# Antibody Variants Against a Bacterial HicA Family Toxin

An aspartate, set on a strand just ahead of a glycine-rich turn, marks the surface examined here. It belongs to the target, a bacterial addiction module toxin of the HicA family. The binder was an antibody Fv with chains VH and VL, each numbered sequentially rather than by an antibody convention. All structures and changes in binding were predicted, and none was measured.

Target sequence: MKAQKTRDVLKYLKGLGWVYLRDGQGSHELWGMPDESVKASIPTGHREVSPGVLRQIQNAGVELPREWR

Starting design: VH: QVQLVQSGAEVKKPGASVKVSCKAFGYTFTDYRMHWVRQAPGQGLEWVGWINPEYDFTNYAQKFQGRVTMTRDTSISTAYMELSRLRSDDTAVYYCARSSLREGAMEIWGQGTMVTVSS VL: DIQMTQSPSSVSASVGDRVTIACRASESVKNFLNWYQQRPGKAPQLLIYAASKLQSGVPSRFSGSGSGTDFTLTINSLQPEDFATYYCQQHYYRPNTFGGGTKLEIK

Folding the sequences together gives this model.
């Protein structure tokens, strides 16, 4: 899993129907499906999303692009 | 010096639209959310929404959904709020305010723009 | 939406007094709570963020406390410039919501 630009991660998630849900701690925001059935904390205050956070998104049930691996 | 400078006062008829601008100085415009907050005469503060200018994402209070559009032009460090189908209870001072994502607090405010809606 | 209830709605006090303003959220907002001061005819100014942290440049006579649903702004030894309206604001849930304000007037 390779770090990805925050812009690209949010664009991808928005294309899956994810929306902003609420503020999180620090530079994080909670994003997910509107019904919150799938959600994850995204470091939107950082230019890049770490491999660790990308794994959390994947574990929430999101299939990530193969080129991020 | 960090500051936000808003466009001048507006007088509108019911049914019209208004577009208020907020120009940012002295900081990296795309690193912070821009909020819009309004205050009717003699009343308290009401949150309208925010835009993340880096990603052009918006979040509006449900009350304004469908009537408000927040945009930005990063080349001139300017945020905009457009409110349509104006009615007399939209009369208020409209503020822009910058917040950091880390703390979610509106730390820098514009001077406010009075929008008067009268028949 | 989260309801933010401030009390009192107004308070009359003298220079040198200690004043306490309460803010109650309808659900836990953890520490995602800010306080603002607004002088007549001016834009609001941030005083306190994260429930208890003092914004840079704010005098130490201001303090914030609380977490969850019950929050307090305290002003020790009021000064003439402190006569203003004070607002709490939560940002834990969408939409951000403000309390109704507490007007602090000179006695």
């Amino acid at each position: 899993m390779k770090a990805q630009k925050t812009r690209d991660v949010l664009k991808y998630l928005k294309g899956l129907g994810w929306v902003y849900l609420r503020d999180g701690q620090g530079s994080h925001e909670l994003w997910g499906m509107p019904d919150e059935s799938v959600k994850a904390s995204i470091p939107t205050g950082h230019r890049e999303v770490s491999p660790g956070v990308l794994r959390q998104i994947q574990n929430a049930g999101v299939e990530l692009p193969r080129e991020w691996r | 010096q960090v500051q936000l400078v808003q466009s001048g006062a507006e007088v509108k008829k019911p049914g019209a639209s208004v577009k208020v601008s907020c120009k940012a100085f002295g900081y990296t415009f795309t690193d912070y959310r821009m909020h819009w907050v309004r205050q009717a005469p003699g009343q308290g503060l009401e949150w309208v929404g925010w835009i993340n200018p880096e990603y052009d994402f918006t979040n509006y209070a449900q009350k304004f959904q469908g009537r408000v559009t927040m945009t930005r032009d990063t080349s001139i460090s300017t945020a905009y709020m457009e409110l349509s189908r104006l009615r007399s209870d939209d009369t208020a001072v409209y503020y822009c305010a910058r917040s950091s994502l880390r703390e979610g607090a509106m730390e820098i405010w514009g001077q406010g723009t009075m929008v008067t809606v009268s028949s | 939406d989260i309801q933010m209830t401030q009390s009192p709605s107004s308070v009359s006090a003298s220079v040198g007094d200690r004043v306490t303003i309460a803010c109650r959220a309808s659900e836990s907002v953890k520490n995602f709570l800010n306080w603002y001061q607004q002088r007549p005819g001016k834009a609001p100014q941030l005083l306190i963020y994260a429930a208890s942290k003092l914004q840079s440049g704010v005098p130490s006579r201001f303090s914030g406390s609380g977490s969850g649903t019950d929050f307090t702004l305290t002003i020790n030894s009021l000064q003439p410039e402190d006569f203003a309206t004070y607002y709490c604001q939560q940002h834990y849930y969408r939409p951000n919501t403000f309390g109704g304000g507490t007007k602090l007037e000179i006695k």

Each design was made from, and compared with, the best sequence up to that point, termed the template.

(1) VH R33L replaced an arginine in CDR-H1 with an uncharged, branched side chain. The starting design could not be placed reliably on the target, so the arginine had no assignable partners. Predicted binding was reduced, and the mutation was dropped. The variant's placement was also uncertain, leaving no structural explanation.

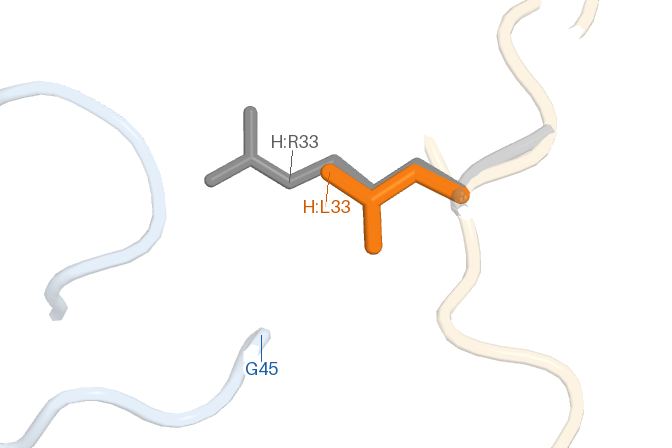
VH R33L near target G45, with the old binder overlaid on the new pose and, as in all close-ups, the old side chain gray, the new one orange and target residues blue. Throughout, dashed lines are the polar contacts of just the one model drawn; some don't hold up in repeat predictions, and the text doesn't count them.

(2) VH W50V exchanged a CDR-H2 tryptophan, whose contacts were likewise undefined, for the much smaller valine. The design scored below the template and was set aside. No dependable binding mode emerged, so the idea that a useful aromatic surface had been lost remained conjecture.

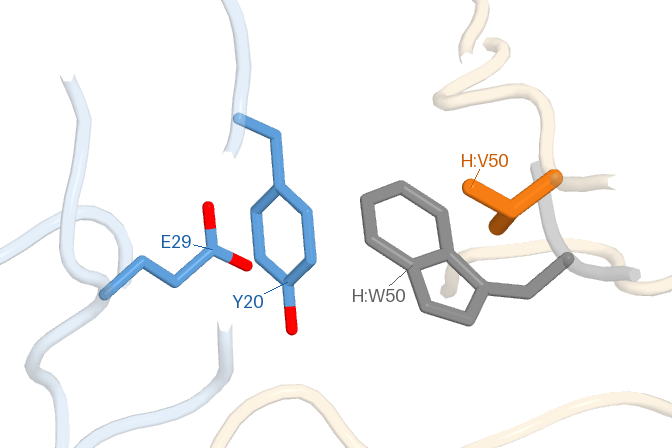
VH W50V with target Y20 and E29.

(3) VH F57W enlarged another CDR-H2 aromatic residue with no established partners. The mutation was computed to be unfavorable, and phenylalanine stayed. The orientation of the antibody was again unresolved, and no contact could be held responsible.

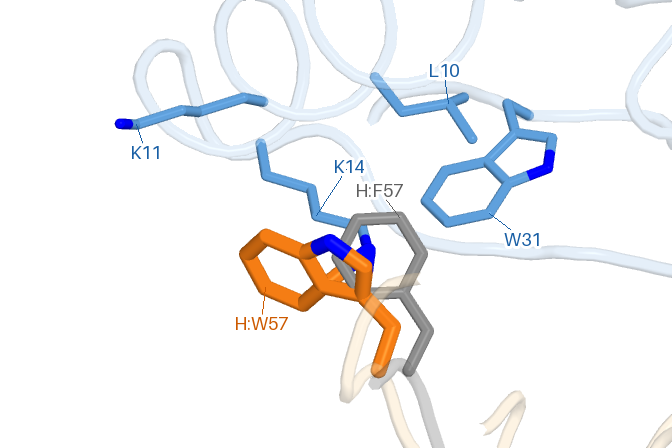
VH F57W beside target L10, K11, K14 and W31.

(4) VH G104K put a long, positively charged side chain on a CDR-H3 glycine whose position against the target was unknown. It was predicted to boost binding greatly, and the design became the template. The complex now had a well-defined arrangement, with the lysine lying against target D23 and hydrogen bonding to the backbone of target G24, G26 and H28. Backbone carbonyls in a turn can converge on an ammonium group, so the lysine probably supplied an anchor that glycine could not.

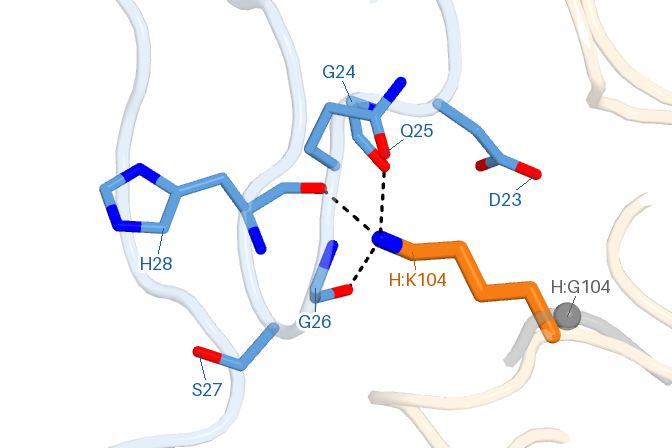
VH G104K with the target segment from D23 to H28.

(5) VL F32L removed the aromatic ring from a CDR-L1 residue that rested on target D23, G24 and Q25. The modelled interaction got weaker, and the template was retained. Leucine reached the same residues. Elsewhere, VH L101 gained contact with target T44, while VH Y55 parted from target T6 and VH R102 from target G26. A flat ring may cover the exposed backbone around a glycine better than a branched side chain does.

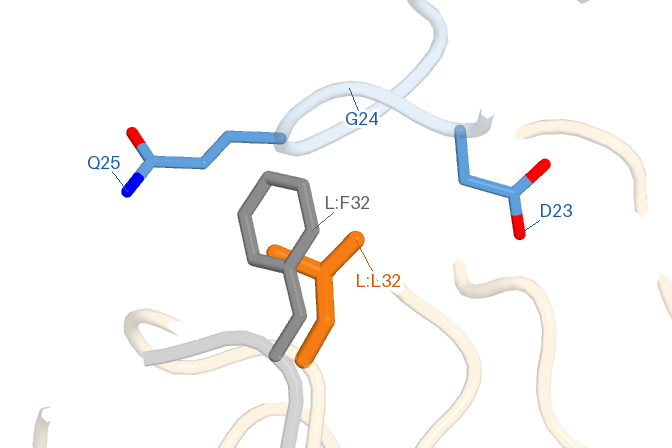
VL F32L against target D23, G24 and Q25.

(6) VH F57W was made again, now in the presence of VH K104, where the phenylalanine leaned on target W31. This design scored below the template and was not kept. Tryptophan preserved that contact and extended to L10 and K14 on the target helix. The wider reach did not explain the result, although the bulky indole may have fitted awkwardly between helix and strand.

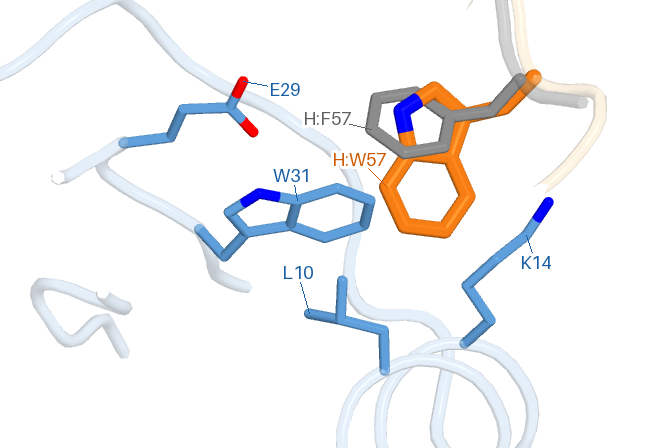
VH F57W among target L10, K14, E29 and W31.

(7) VH R33T substituted a short polar residue for the arginine, which in this template formed salt bridges with target D23 and E29. Predicted binding was sharply reduced, so arginine remained. Threonine made no persistent contact with the target, and a new contact between VH F57 and target K14 did not compensate. The likely cause was that neighbouring carboxylates on the target had lost their shared positive partner.

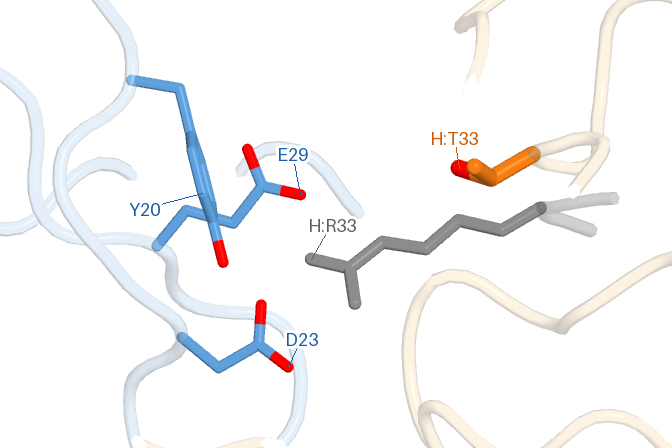
VH R33T with target Y20, D23 and E29.

(8) VH D31G deleted a CDR-H1 side chain that only grazed target R47. Predicted binding was essentially unchanged, and the template stood. Glycine had no lasting target contact, while VH E54 gained a backbone hydrogen bond with target R7. Despite its complementary charge, the aspartate appeared to contribute little, as is common for loose ion pairs exposed to solvent.

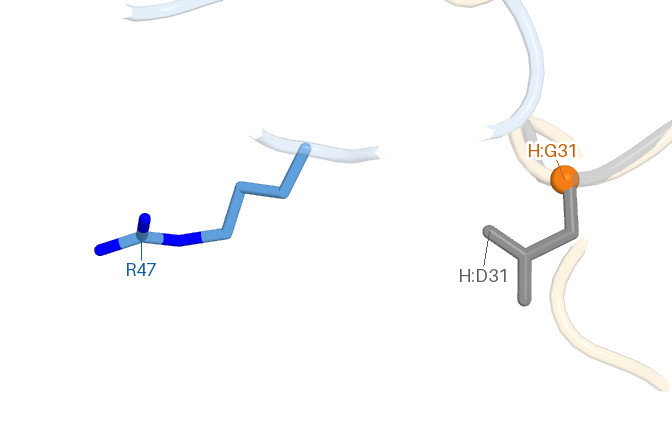
VH D31G near target R47.

(9) VH N59Y introduced a phenol ring where a CDR-H2 asparagine lay against target Y20. The mutation was predicted to diminish binding and was discarded. Tyrosine met the same target residue and found no further partner. The contacts gave no clear reason for the decline, though the space may have suited a compact side chain.

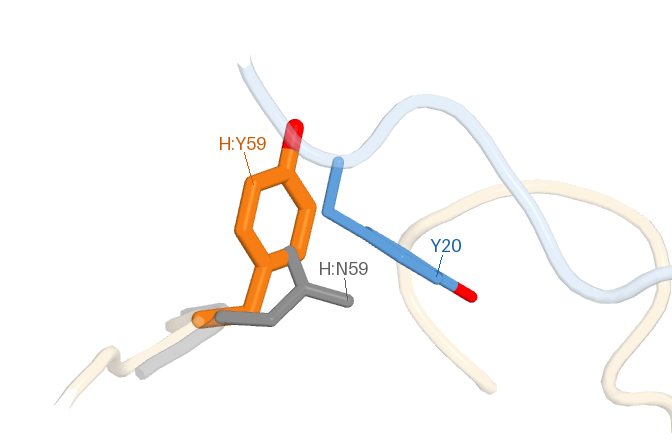
VH N59Y beside target Y20.

(10) VL F32V placed a small, branched residue at the position covering target D23, G24 and Q25. It was computed to be unfavorable and was not carried forward. Valine reached only Q25. The backbone hydrogen bond from VH K104 to target G24 gave way to one with target S27, and VH R102 traded its contact with target G26 for a backbone bond to S27. VH Y55 also left target T6, while VH F57 met target K14. These shifts suggested that the ring both covered the turn and helped to seat CDR-H3.

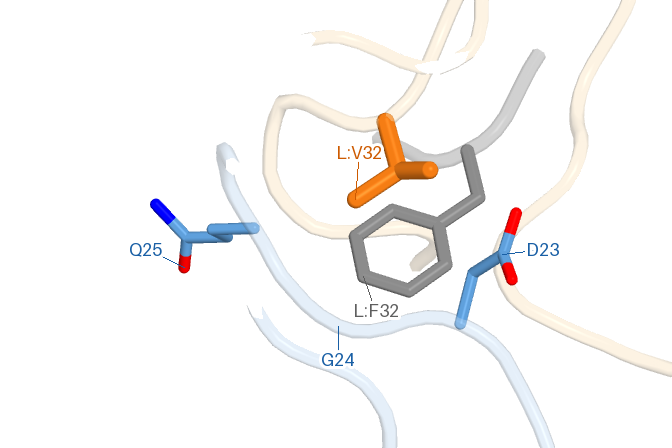
VL F32V with target D23, G24 and Q25.

(11) VH R102G removed a CDR-H3 side chain at a position that lay against target G26. The modelled interaction weakened, and the arginine was kept. Glycine merely brushed target G26 and S27. Since the arginine had formed no salt bridge, the cost probably arose from lost packing or from greater flexibility in the loop carrying VH K104.

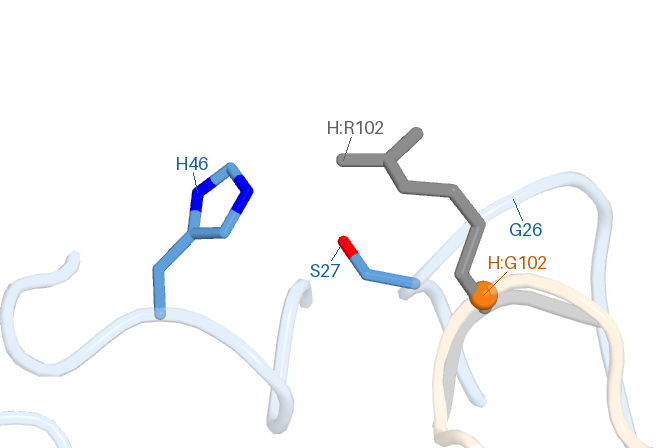
VH R102G near target G26, S27 and H46.

(12) VL H91W enlarged a CDR-L3 histidine that both touched and hydrogen bonded to target D23. The design scored far below the template and was abandoned. Tryptophan still touched D23 but made no hydrogen bond to it. In addition, VH K104 lost its bonds to the backbone of target G24 and H28, and VL F32 lost contact with target D23. The indole seemed to have removed a polar partner of the aspartate while crowding the residues around it.

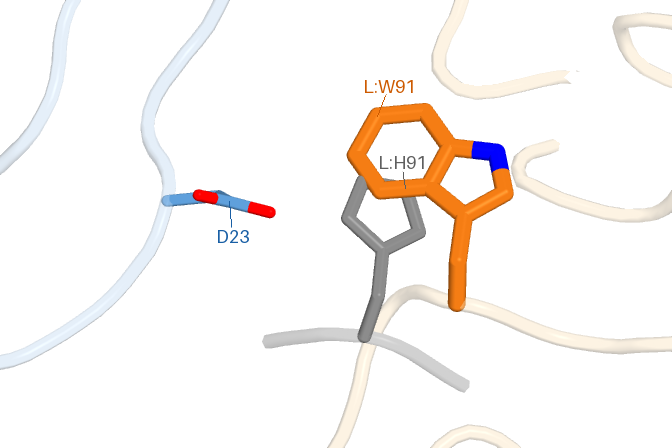
VL H91W beside target D23.

(13) VL F32R brought a flexible, charged side chain to the place where phenylalanine lay over target D23, G24 and Q25. It was computed to be strongly unfavorable, leaving the template as it was. Arginine hydrogen bonded to the backbone of target G24, but it gave up the packing and formed no salt bridge with D23. With VH R33 and VH K104 already nearby, another positive charge was probably a poor exchange for the ring.

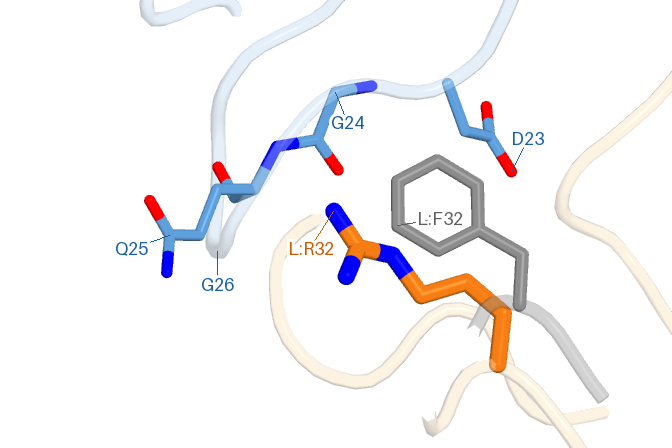
VL F32R with target D23, G24, Q25 and G26.

(14) VL F32Y added only a hydroxyl to the same ring, which contacted target D23, G24 and Q25. Predicted binding was reduced, and phenylalanine was again retained. Tyrosine kept all of that packing and added a hydrogen bond to the backbone of target Q25, so the contacts alone did not account for the outcome. Stripping water from the hydroxyl may have cost more than the bond returned.

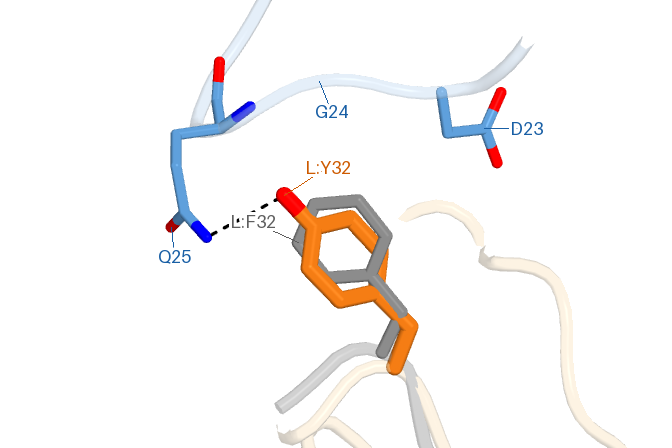
VL F32Y against target D23, G24 and Q25.

(15) VH F57I replaced the ring that leaned on target W31 with a smaller aliphatic side chain. Predicted binding was improved, and this design, VH F57I+G104K, became the template. Isoleucine maintained the contact with W31, while VH E54 gained a backbone hydrogen bond with target R7 and a salt bridge with target R47. The benefit may have been indirect, with the smaller residue allowing CDR-H2 to settle more closely on the target.

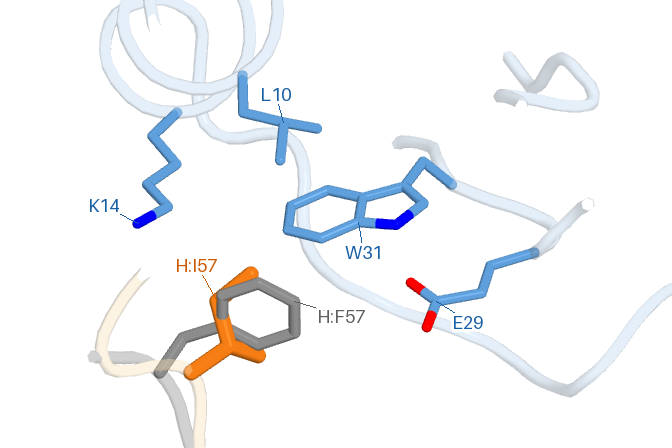
VH F57I among target L10, K14, E29 and W31.

(16) VH I57Y exchanged that isoleucine, whose partner was target W31, for a hydroxyl-bearing ring. The modelled interaction got stronger, and tyrosine entered the template. It nestled against target Y20, E29 and W31 and hydrogen bonded to E29, while VH Y55 gained a backbone hydrogen bond with target K14. Because phenylalanine and tryptophan had both ranked lower, aromatic character alone was an unlikely explanation. More plausibly, the hydroxyl found a charged acceptor and held the ring in a productive orientation.

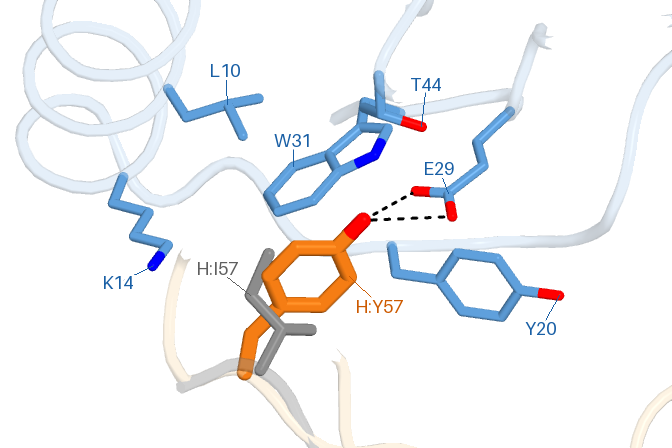
VH I57Y with target L10, K14, Y20, E29, W31 and T44.

(17) VH Y55E put an acidic residue in place of a CDR-H2 tyrosine that lay along target T6, R7 and L10 and shared a backbone hydrogen bond with target K14. The design scored below the template and was not adopted. Glutamate kept the hydrogen bond and the contacts with R7 and L10 but lost T6, and VH R102 separated from target G26. No salt bridge appeared despite the basic residues nearby, which suggested that broad packing on this helix mattered more here than charge.

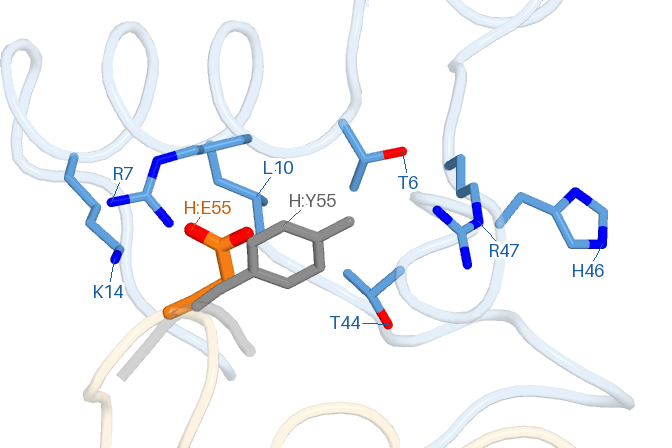
VH Y55E near target T6, R7, L10, K14, T44, H46 and R47.

(18) VH R33A cut the arginine that bridged target D23 and E29 back to a methyl group. It was predicted to diminish binding severely, and the template was preserved. Alanine held no stable contact with the target. VH W50 lost target Y20, and VH E54 lost its backbone hydrogen bond and the salt bridge it had by then formed with target R7. New contacts of VH Y55 with target T44 and VH Y57 with target L10 did not offset this. As with threonine, the missing charge pairing was the probable cause, here accompanied by a rearrangement of CDR-H2 contacts.

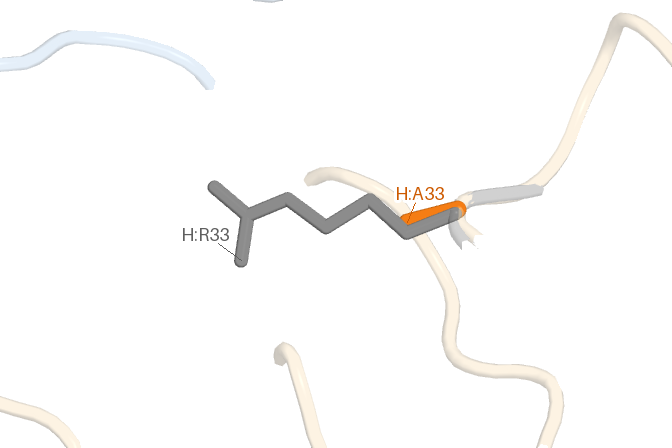
VH R33A, with the old binder overlaid on the new pose and no target residue near enough to be drawn.

The highest-ranked variant was design 16, VH F57Y+G104K relative to the start. It scored far above the starting design, and its interface was predicted with confidence.

Final design: VH: QVQLVQSGAEVKKPGASVKVSCKAFGYTFTDYRMHWVRQAPGQGLEWVGWINPEYDYTNYAQKFQGRVTMTRDTSISTAYMELSRLRSDDTAVYYCARSSLREKAMEIWGQGTMVTVSS VL: DIQMTQSPSSVSASVGDRVTIACRASESVKNFLNWYQQRPGKAPQLLIYAASKLQSGVPSRFSGSGSGTDFTLTINSLQPEDFATYYCQQHYYRPNTFGGGTKLEIK

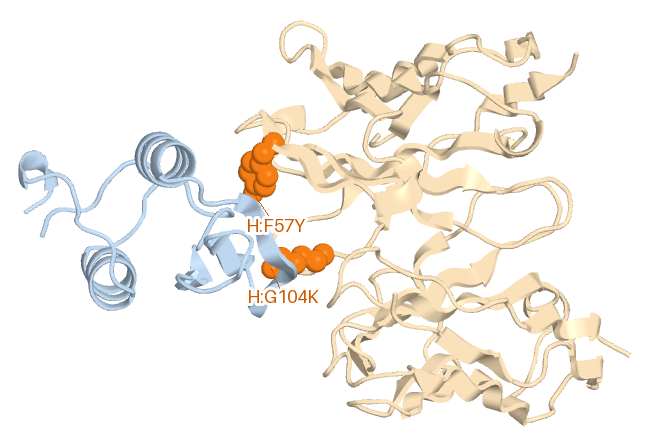
The whole final complex, with the target pale blue, the binder pale orange and the side chains of VH F57Y+G104K as orange spheres.

Taken together, the predictions favored a binder organized around target D23, E29 and the turn between them. They called for lysine at VH 104 to bond with the backbone of the turn, arginine at VH 33 to pair with the carboxylates, and a compact hydrogen-bonding residue, histidine, at VL 91. A plain phenyl ring at VL 32 was preferred to leucine, valine, tyrosine and especially arginine. At VH 57, tyrosine served best, reaching target E29 while resting on target Y20 and W31, with isoleucine next. Supporting contacts came from tyrosine at VH 55 on the helix, asparagine at VH 59 on target Y20 and arginine at VH 102 on the turn. VH W50 also lay on target Y20, whereas the side chain at VH 31 appeared dispensable. VH L101 and VL Y92 touched target G45 and R22, respectively, but were not varied.

The changes most strongly disfavored were shortening VH R33 to a small neutral residue, crowding VL 91 with tryptophan and placing arginine at VL 32. The predictions also argued against tryptophan at VH 57, tyrosine at VH 59, glutamate at VH 55 and trimming VH 50 or VH 102. Added bulk or an extra hydrogen bond did not by itself improve predicted binding, which appeared to depend on a suitable group reaching its partner without displacing its neighbours.